Fitting a minibinder to a family 2 glycosyl hydrolase

How does a small protein grip a surface that is both greasy and charged? This site on a family 2 glycosyl hydrolase mixes tryptophans and tyrosines with arginines and lysines, many of them on loops, so a partner must accommodate broad rings right beside positive charges. Every structure and binding effect described here is computed, not measured.

Target sequence: MRLPLKPVAQGGERIAEREITETTELCLPSGKLNPAAVGWTRTALHRTGLAGWGRNKRFEYWSIVTPTSIVTMNISHHDYRANVSVTYLDRATYGEIVQGGNTWLPGHGGMRDETNREPMESSRKDVLVRMTPRGVNTVLHAESPRISVDLRIIGEPDHESMGVVVPWSERAFQYTKKDNCLRAQGVVIVDGVTHRIEPDESYAVHDRGRGRWPYFTFWNWGAGNGLSADGREIGLQFGGKWTDGTPSTENWLRVDGRLHKISSHLDWRYDPTQWLRPWTLTGPGVEVTFTPEHHTRHLFDRWIVKSRGDTCFGHYAGRITLESGEVVEFANVFGHVEEVERRW

Starting binder, 93 residues: GTTTVIDDVDPDAADLFDRIVAAFEAAGPTDIKARARRLPDGETPRLAFSFESLGERFLLVFELPDGSDDPIVEMNKPIETEEDRALADEALR

Here is the predicted structure of the unmutated complex.
């Protein structure tokens, strides 16, 4: 089955999405996208084996937010390249420390197509990142000259998280699994200073992907964790651009541990010449404003290769209408938004 | 087959080129065409690879600044258009 890809109209668009409730292969034996894999899940049900070489993208990304700190860890693999990184952002000064780099040979270890419950590790020079599943928990470990991380991400047996397959063609597609509202406990040391992280003061976000990306990619992503206006725990997950015109979105809302899929493409409005002006995300049942407090940019642009990421940290406010008709309001949910452009 | 050409690059660039070719041959790409050379401006070695995987043809290009062990990926894309083919021909010439 070939799936159509069209840009959505301004203001977003409601679409019909299929919930997948049984284990499903991402790829056919040929390596092409399995049409039955197109849809979303409440738990990990896709088997994510990939075929071919050259355009496969695999990543595992964690972000841990406390009142004072943002810590991120990444392992990624793009057939010819691996990337490993750990970062720290001080929320009072906006000082950022980035440790990591690329390894350019196919033999760089540690990352598999399948997202089963196996440890993953990657390293480059004096930076090592390891992610180890332990029951419902995940142990995060990093070693680098300026940052070390020893955290346990606390899971729960019935914790829901969204998986989704976004198709561009039978040869270009992405599986992603997005999780939020996780808690962390442990220690992060930055330039010799110990930061103790406690579950009741932290939120963790997990983003994982397996797929084959086209040469040119352009996306928005946003995530946040906090409380609704009536005090319920909520997790926000928004995406745009790379999903536009497809039968899939990566939009969803957690409310008191329950996953509520948002089957609408969203209209992202912001000024890329003034990143700190408010961003709005709108669509059927979605009216959300993000107020930036800090902006970071990572840019590499030469010849026919470009990689640019613009990330803003700040707070979400707005309202989302669930499929039940319930309106969930929130006013002060910390998180981030980003715009990313890549040619690779 | 595999066709390779190496011109006017330092030993570290040549070693990386050879390792990538070997990795392609082990990993499943076929009909590999590869070239290592300095760009006409004489500055930076470029390693270019064209190969077939799952019925599609791709172009992968690295830049290797002298004295660096950190190559820069210039491109990894399918070869689909006449413009793509011309780019690949130029990169591999």
């Amino acid at each position: 089955m070939r799936l159509p890809l069209k840009p959505v109209a301004q203001g977003g668009e409601r679409i019909a999405e299929r919930e997948i409730t049984e284990t499903t292969e991402l790829c056919l034996p040929s390596g092409k996208l399995n049409p039955a894999a197109v849809g979303w899940t409440r738990t990990a049900l896709h088997r994510t084996g990939l075929a071919g070489w050259g355009r496969n993208k695999r990543f595992e990304y964690w972000s841990i937010v406390t009142p004072t700190s943002i810590v991120t860890m990444n392992i990624s693999h793009h057939d010819y390249r691996a990337n490993v990184s750990v970062t720290y952002l001080d929320r009072a000064t906006y000082g950022e420390i980035v440790q990591g780099g690329n390894t350019w040979l196919p033999g760089h270890g540690g990352m598999r197509d399948e997202t089963n419950r196996e440890p993953m590790e990657s390293s480059r020079k004096d930076v090592l990142v390891r992610m180890t599943p332990r029951g419902v928990n995940t142990v995060l470990h990093a070693e680098s000259p300026r940052i070390s991380v020893d955290l346990r991400i606390i899971g729960e047996p019935d914790h829901e998280s969204m998986g989704v397959v976004v198709p561009w063609s039978e040869r270009a597609f992405q599986y992603t699994k997005k999780d939020n509202c996780l808690r962390a406990q442990g220690v992060v040391i930055v330039d010799g200073v110990t930061h103790r992280i406690e579950p009741d003061e932290s939120y963790a976000v997990h983003d994982r992907g397996r797929g084959r990306w086209p040469y040119f990619t352009f996306w928005n992503w946003g995530a946040g964790n906090g409380l609704s206006a009536d005090g319920r725990e909520i997790g926000l997950q928004f995406g745009g651009k790379w999903t536009d015109g497809t039968p899939s979105t990566e939009n969803w809302l957690r409310v008191d541990g329950r996953l509520h899929k948002i089957s609408s493409h969203l209209d992202w409005r912001y000024d890329p010449t003034q990143w700190l002006r408010p961003w709005t995300l709108t669509g059927p049942g979605v009216e959300v404003t993000f107020t930036p407090e800090h902006h970071t940019r990572h840019l590499f642009d030469r010849w026919i290769v470009k990689s640019r990421g613009d990330t803003c940290f700040g707070h979400y406010a707005g309202r989302i209408t669930l499929e039940s008709g319930e309106v969930v309001e929130f006013a002060n949910v910390f998180g981030h938004v980003e715009e990313v452009e890549r040619r690779w | 087959g595999t066709t390779t050409v190496i011109d006017d690059v330092d030993p570290d660039a040549a070693d990386l080129f050879d390792r990538i070719v070997a990795a392609f041959e082990a990993a499943g790409p076929t009909d590999i065409k590869a070239r290592a050379r300095r760009l006409p401006d004489g500055e930076t070695p470029r390693l270019a690879f064209s190969f077939e995987s799952l019925g599609e043809r791709f172009l992968l290009v690295f830049e290797l600044p002298d004295g660096s062990d950190d190559p820069i990926v210039e491109m990894n894309k399918p070869i689909e258009t006449e413009e793509d083919r011309a780019l690949a021909d130029e990169a591999l010439r």

Each trial mutates the incumbent, meaning the best binder so far, and is judged against it.

1. Problem: What does L to G at position 54 do? Solution: It is predicted to weaken binding. From a binder loop, L54 rests against target A51 and G52, whereas the glycine variant yields no reliable pose. Lost packing and a looser loop are plausible causes.

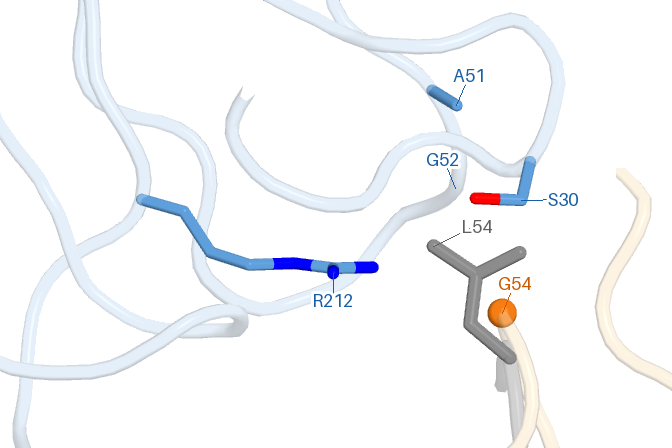
L to G at position 54, with the old side chain gray, the new residue orange, and target S30, A51, G52 and R212 blue. In every panel, a dashed line is a polar contact in that particular model; a bond that most other predictions lack is treated as absent in the text.

2. Problem: How does N to I at position 76 fare? Solution: Predicted binding is about the same, so the incumbent stays. In strand 5, asparagine lies against target Y80. Isoleucine also reaches target G54, but the added contact brings no clear benefit.

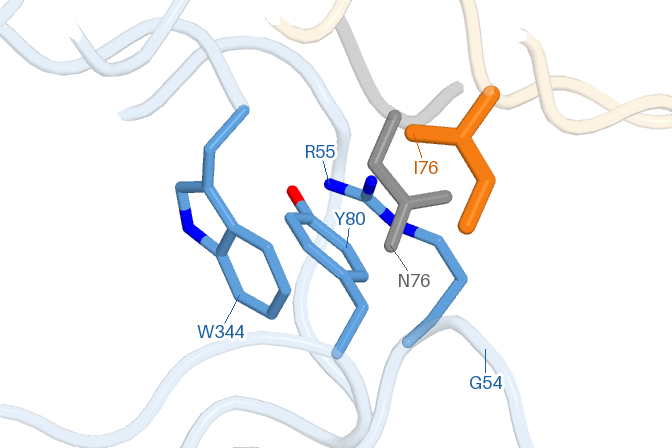
N to I at position 76, with target G54, R55, Y80 and W344.

3. Problem: What follows from R to F at position 19? Solution: The mutation is expected to hurt. R19, in the binder's first helix, only grazes target L105, and the phenylalanine variant cannot be placed with confidence. So slight a contact does not explain the loss.

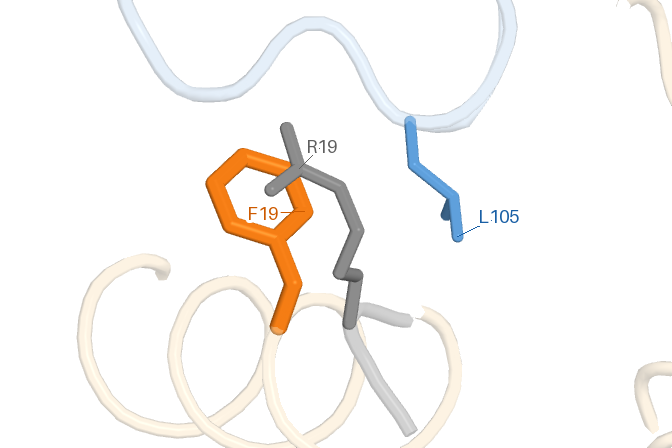
R to F at position 19, beside target L105.

4. Problem: What about L to S at position 54? Solution: Serine is predicted to destabilize the complex, and no dependable pose emerges. Since glycine also ranks lower, this loop probably needs leucine's nonpolar bulk against target A51 and G52.

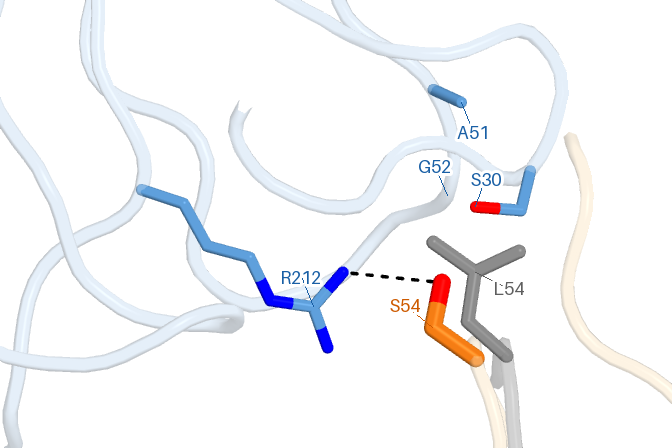
L to S at position 54, with target S30, A51, G52 and R212.

5. Problem: How does F to I at position 58 affect the complex? Solution: It is predicted to strengthen binding greatly, and the variant becomes the incumbent. Either residue packs from strand 4 against target R55. Binder P78 now meets R55 too, while binder A23 shifts from target P106 to L105. The smaller, branched side chain may let the surfaces settle together better than the rigid ring does.

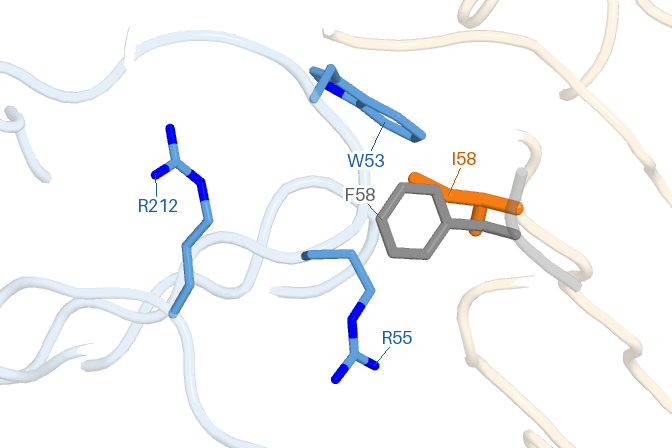
F to I at position 58, with target W53, R55 and R212.

6. Problem: What happens with F to L at position 24 plus E to L at position 74? Solution: The pair is expected to help and is carried forward. In helix 1, L24 keeps the contact with target W53. In strand 5, E74 merely brushes target Y215 and K306, whereas L74 lies against target W303, a natural partner for a nonpolar chain. Binder R19, L54 and L60 gain packing, though binder F51 leaves target G54. Neither mutation can be credited alone.

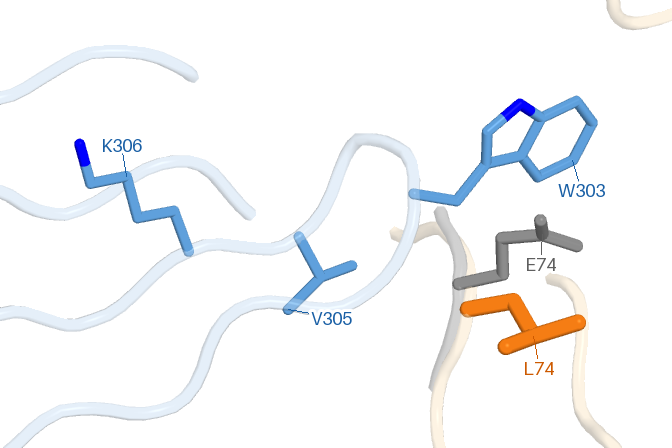
E to L at position 74, with target W303, V305 and K306.

7. Problem: What comes of G to D at position 67 with K to M at position 77? Solution: Together they are predicted to weaken binding. Loop residue 67 goes from no lasting contact to a salt bridge with target R302, and M77, like lysine, leans on target Y215. Despite some gains elsewhere, binder D69 loses its salt bridge to target R124, and binder N76 and P78 stop packing against target R55. Those losses may outweigh the gains.

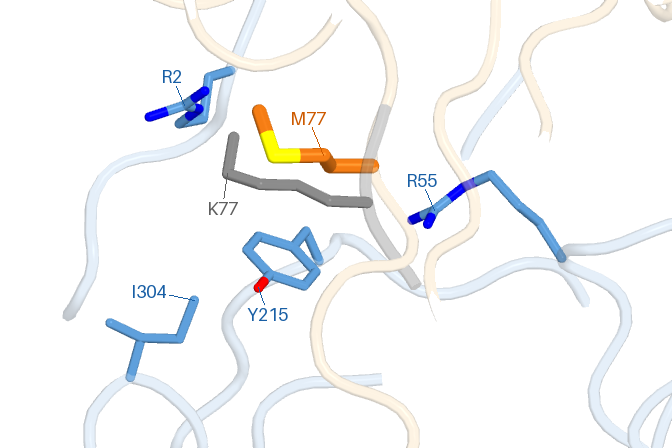
K to M at position 77, with target R2, R55, Y215 and I304.

8. Problem: How do L to M at position 74 and K to M at position 77 fare together? Solution: This pair is expected to hurt. Residue 74 trades target W303 for R302, residue 77 stays on target Y215, and binder P78 loses target R55. Both variants carrying M77 rank lower, which casts suspicion on it, but neither isolates it.

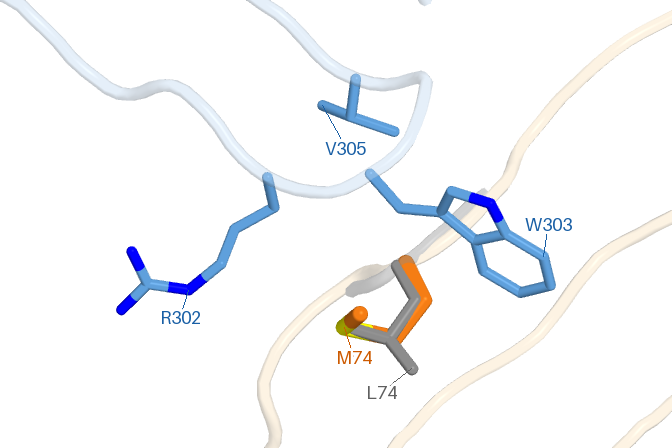
L to M at position 74, with target R302, W303 and V305.

9. Problem: What does M to A at position 75 do? Solution: Alanine is predicted to stabilize the complex and joins the incumbent. Like methionine, it touches target W303 and I304. Binder V61 now reaches W303 as well, and binder L74 forms a backbone-to-backbone hydrogen bond with I304. Trimming the side chain probably lets strand 5 draw closer to the target's main chain.

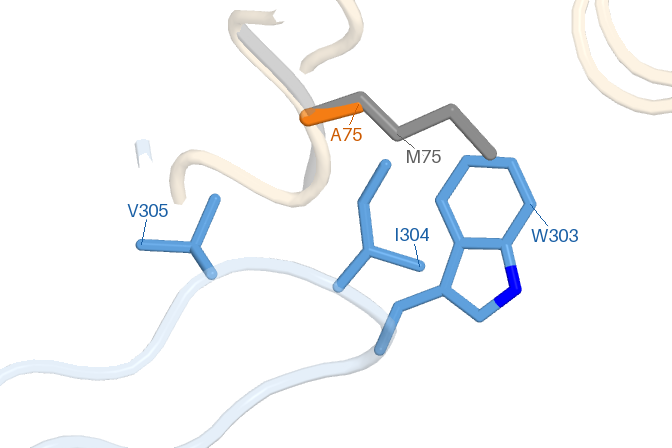
M to A at position 75, with target W303, I304 and V305.

10. Problem: What is the effect of I to N at position 20 with L to S at position 74? Solution: Binding is predicted to weaken. In helix 1, N20 retains isoleucine's contact with target L105, but binder R19 loses its own. S74 keeps leucine's contacts, adding packing against target R302 and a backbone hydrogen bond to target V305. Polar groups may be poor partners for the target's nonpolar L105 and W303, although the two effects cannot be separated.

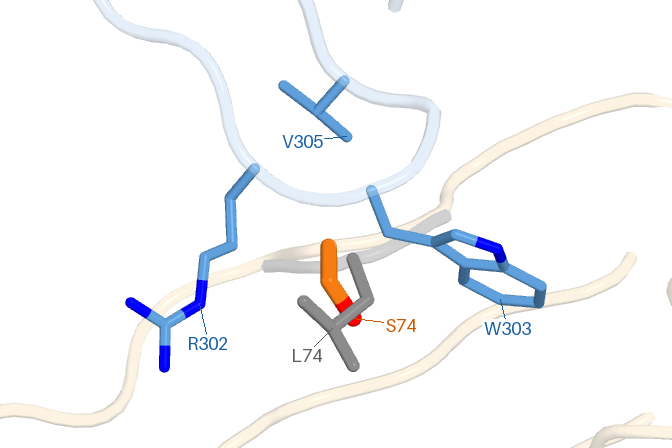
L to S at position 74, with target R302, W303 and V305.

11. Problem: How does F to L at position 51 turn out? Solution: It is predicted to destabilize the complex. In this incumbent, F51 in strand 3 spans target W53 and G54, while leucine reaches only W53. Among other shifts, binder L54 loses target R212. The flat ring seems to cover this target loop better.

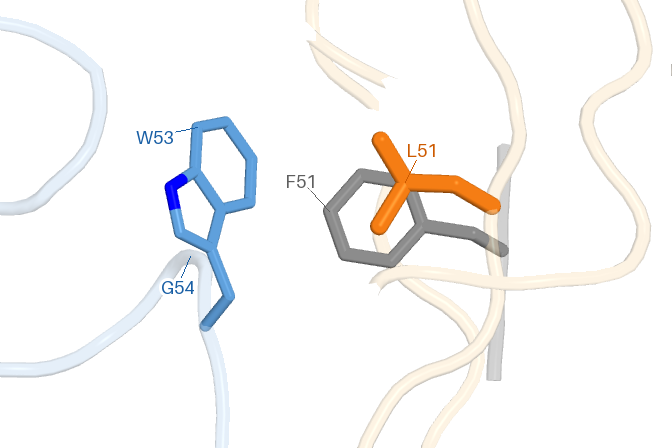
F to L at position 51, with target W53 and G54.

12. Problem: What does N to I at position 76 do in the present incumbent? Solution: This time it is expected to hurt. N76 now hydrogen bonds to target R55, Y80 and the backbone of target G54. Isoleucine packs against all three and target W344, but keeps only the bond from its own backbone to R55. Asparagine lacks this network in trial 2, which may be why the same mutation is neutral there.

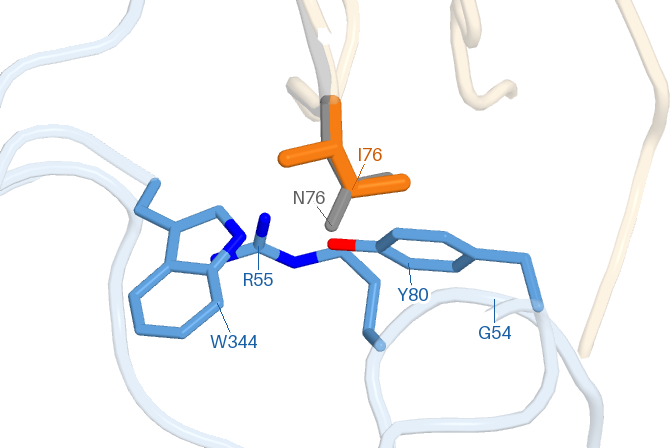
N to I at position 76, with target G54, R55, Y80 and W344.

13. Problem: What about G to D at position 55? Solution: Predicted binding is essentially unchanged, and glycine stays. This binder loop position skims target R171, and aspartate also skims target K32. The charges are complementary, but no salt bridge forms.

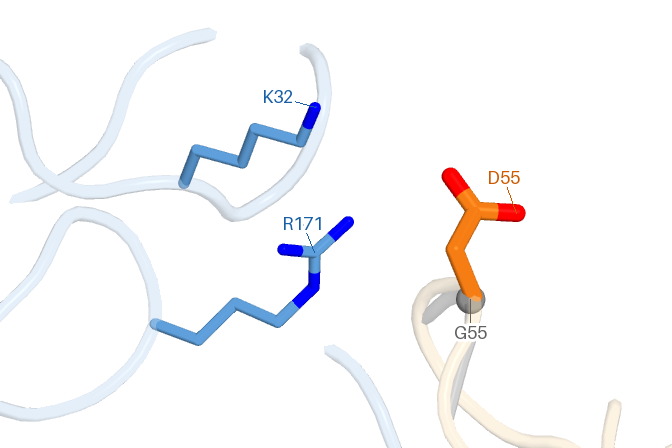
G to D at position 55, with target K32 and R171.

14. Problem: How does L to F at position 87 fare? Solution: It is expected neither to help nor to hurt, so leucine remains. From helix 2, L87 touches target W303, and phenylalanine extends to target I304. Elsewhere, binder D70 gains a salt bridge to target R124 while binder D69 loses a hydrogen bond to it. Such exchanges may cancel out.

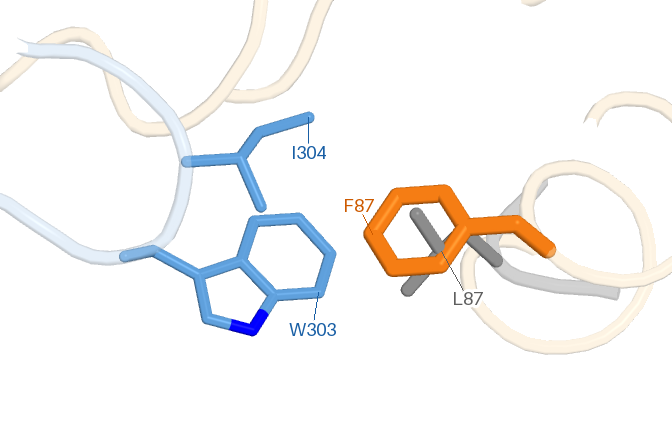
L to F at position 87, with target W303 and I304.

15. Problem: What results from G to D at position 55 with L to V at position 74? Solution: The complex is predicted to be about as stable as before, and the incumbent stands. D55, like glycine, hardly reaches target R171. V74 preserves the packing against target W303 and the backbone bond to target I304, adding one to V305, while binder D69 yields its salt bridge with target R124 to binder D70. Valine appears to be an adequate substitute in this pairing.

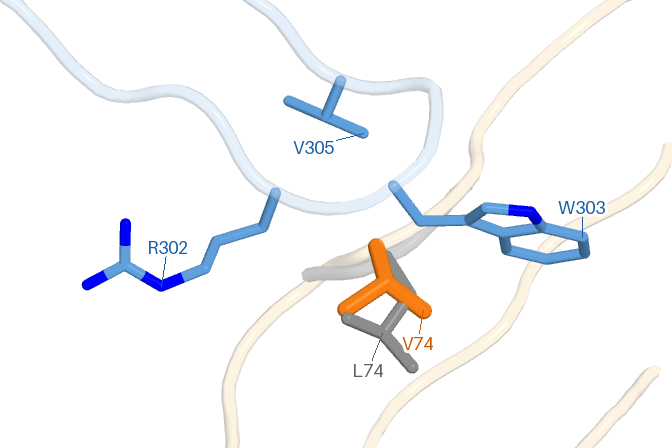
L to V at position 74, with target R302, W303 and V305.

The best design overall comes from trial 9 and is predicted to bind far more strongly than the start. It carries F to L at position 24, F to I at position 58, E to L at position 74 and M to A at position 75.

Final sequence: GTTTVIDDVDPDAADLFDRIVAALEAAGPTDIKARARRLPDGETPRLAFSFESLGERILLVFELPDGSDDPIVLANKPIETEEDRALADEALR

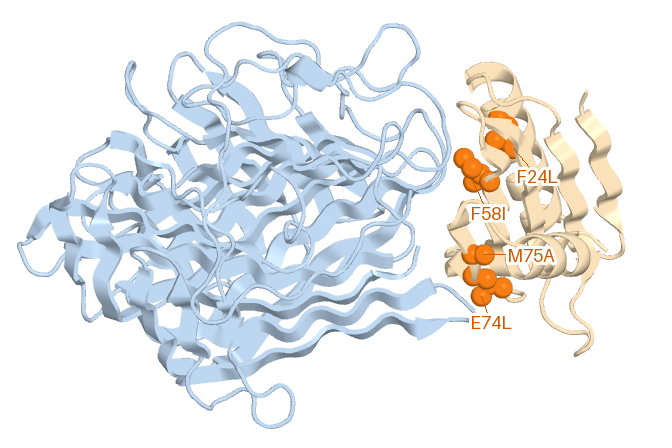
The whole final complex, with the target pale blue, the binder pale orange and side chains that differ from the start as orange spheres.

So what does this target want? The predictions favor nonpolar side chains of carefully matched size: a compact isoleucine at binder position 58 against target R55, an aromatic ring at 51 over target W53 and G54, and leucine at 54 against target A51 and G52. Leucines at binder positions 24 and 74, favored as a pair, meet target W53 and W303. Along strand 5, a small residue at 75 appears to permit backbone bonding to target I304, while asparagine at 76 supplies hydrogen bonds to target G54, R55 and Y80.

On the binder, the predictions argue against glycine or serine at 54, leucine at 51, phenylalanine at 19 or 58, and isoleucine at 76 once the hydrogen bonds there have formed. With less certainty about which mutation is responsible, they also disfavor making 20 and 74 polar together, and pairings that include methionine at 77. An extra contact or salt bridge is not by itself a reason to expect stronger binding.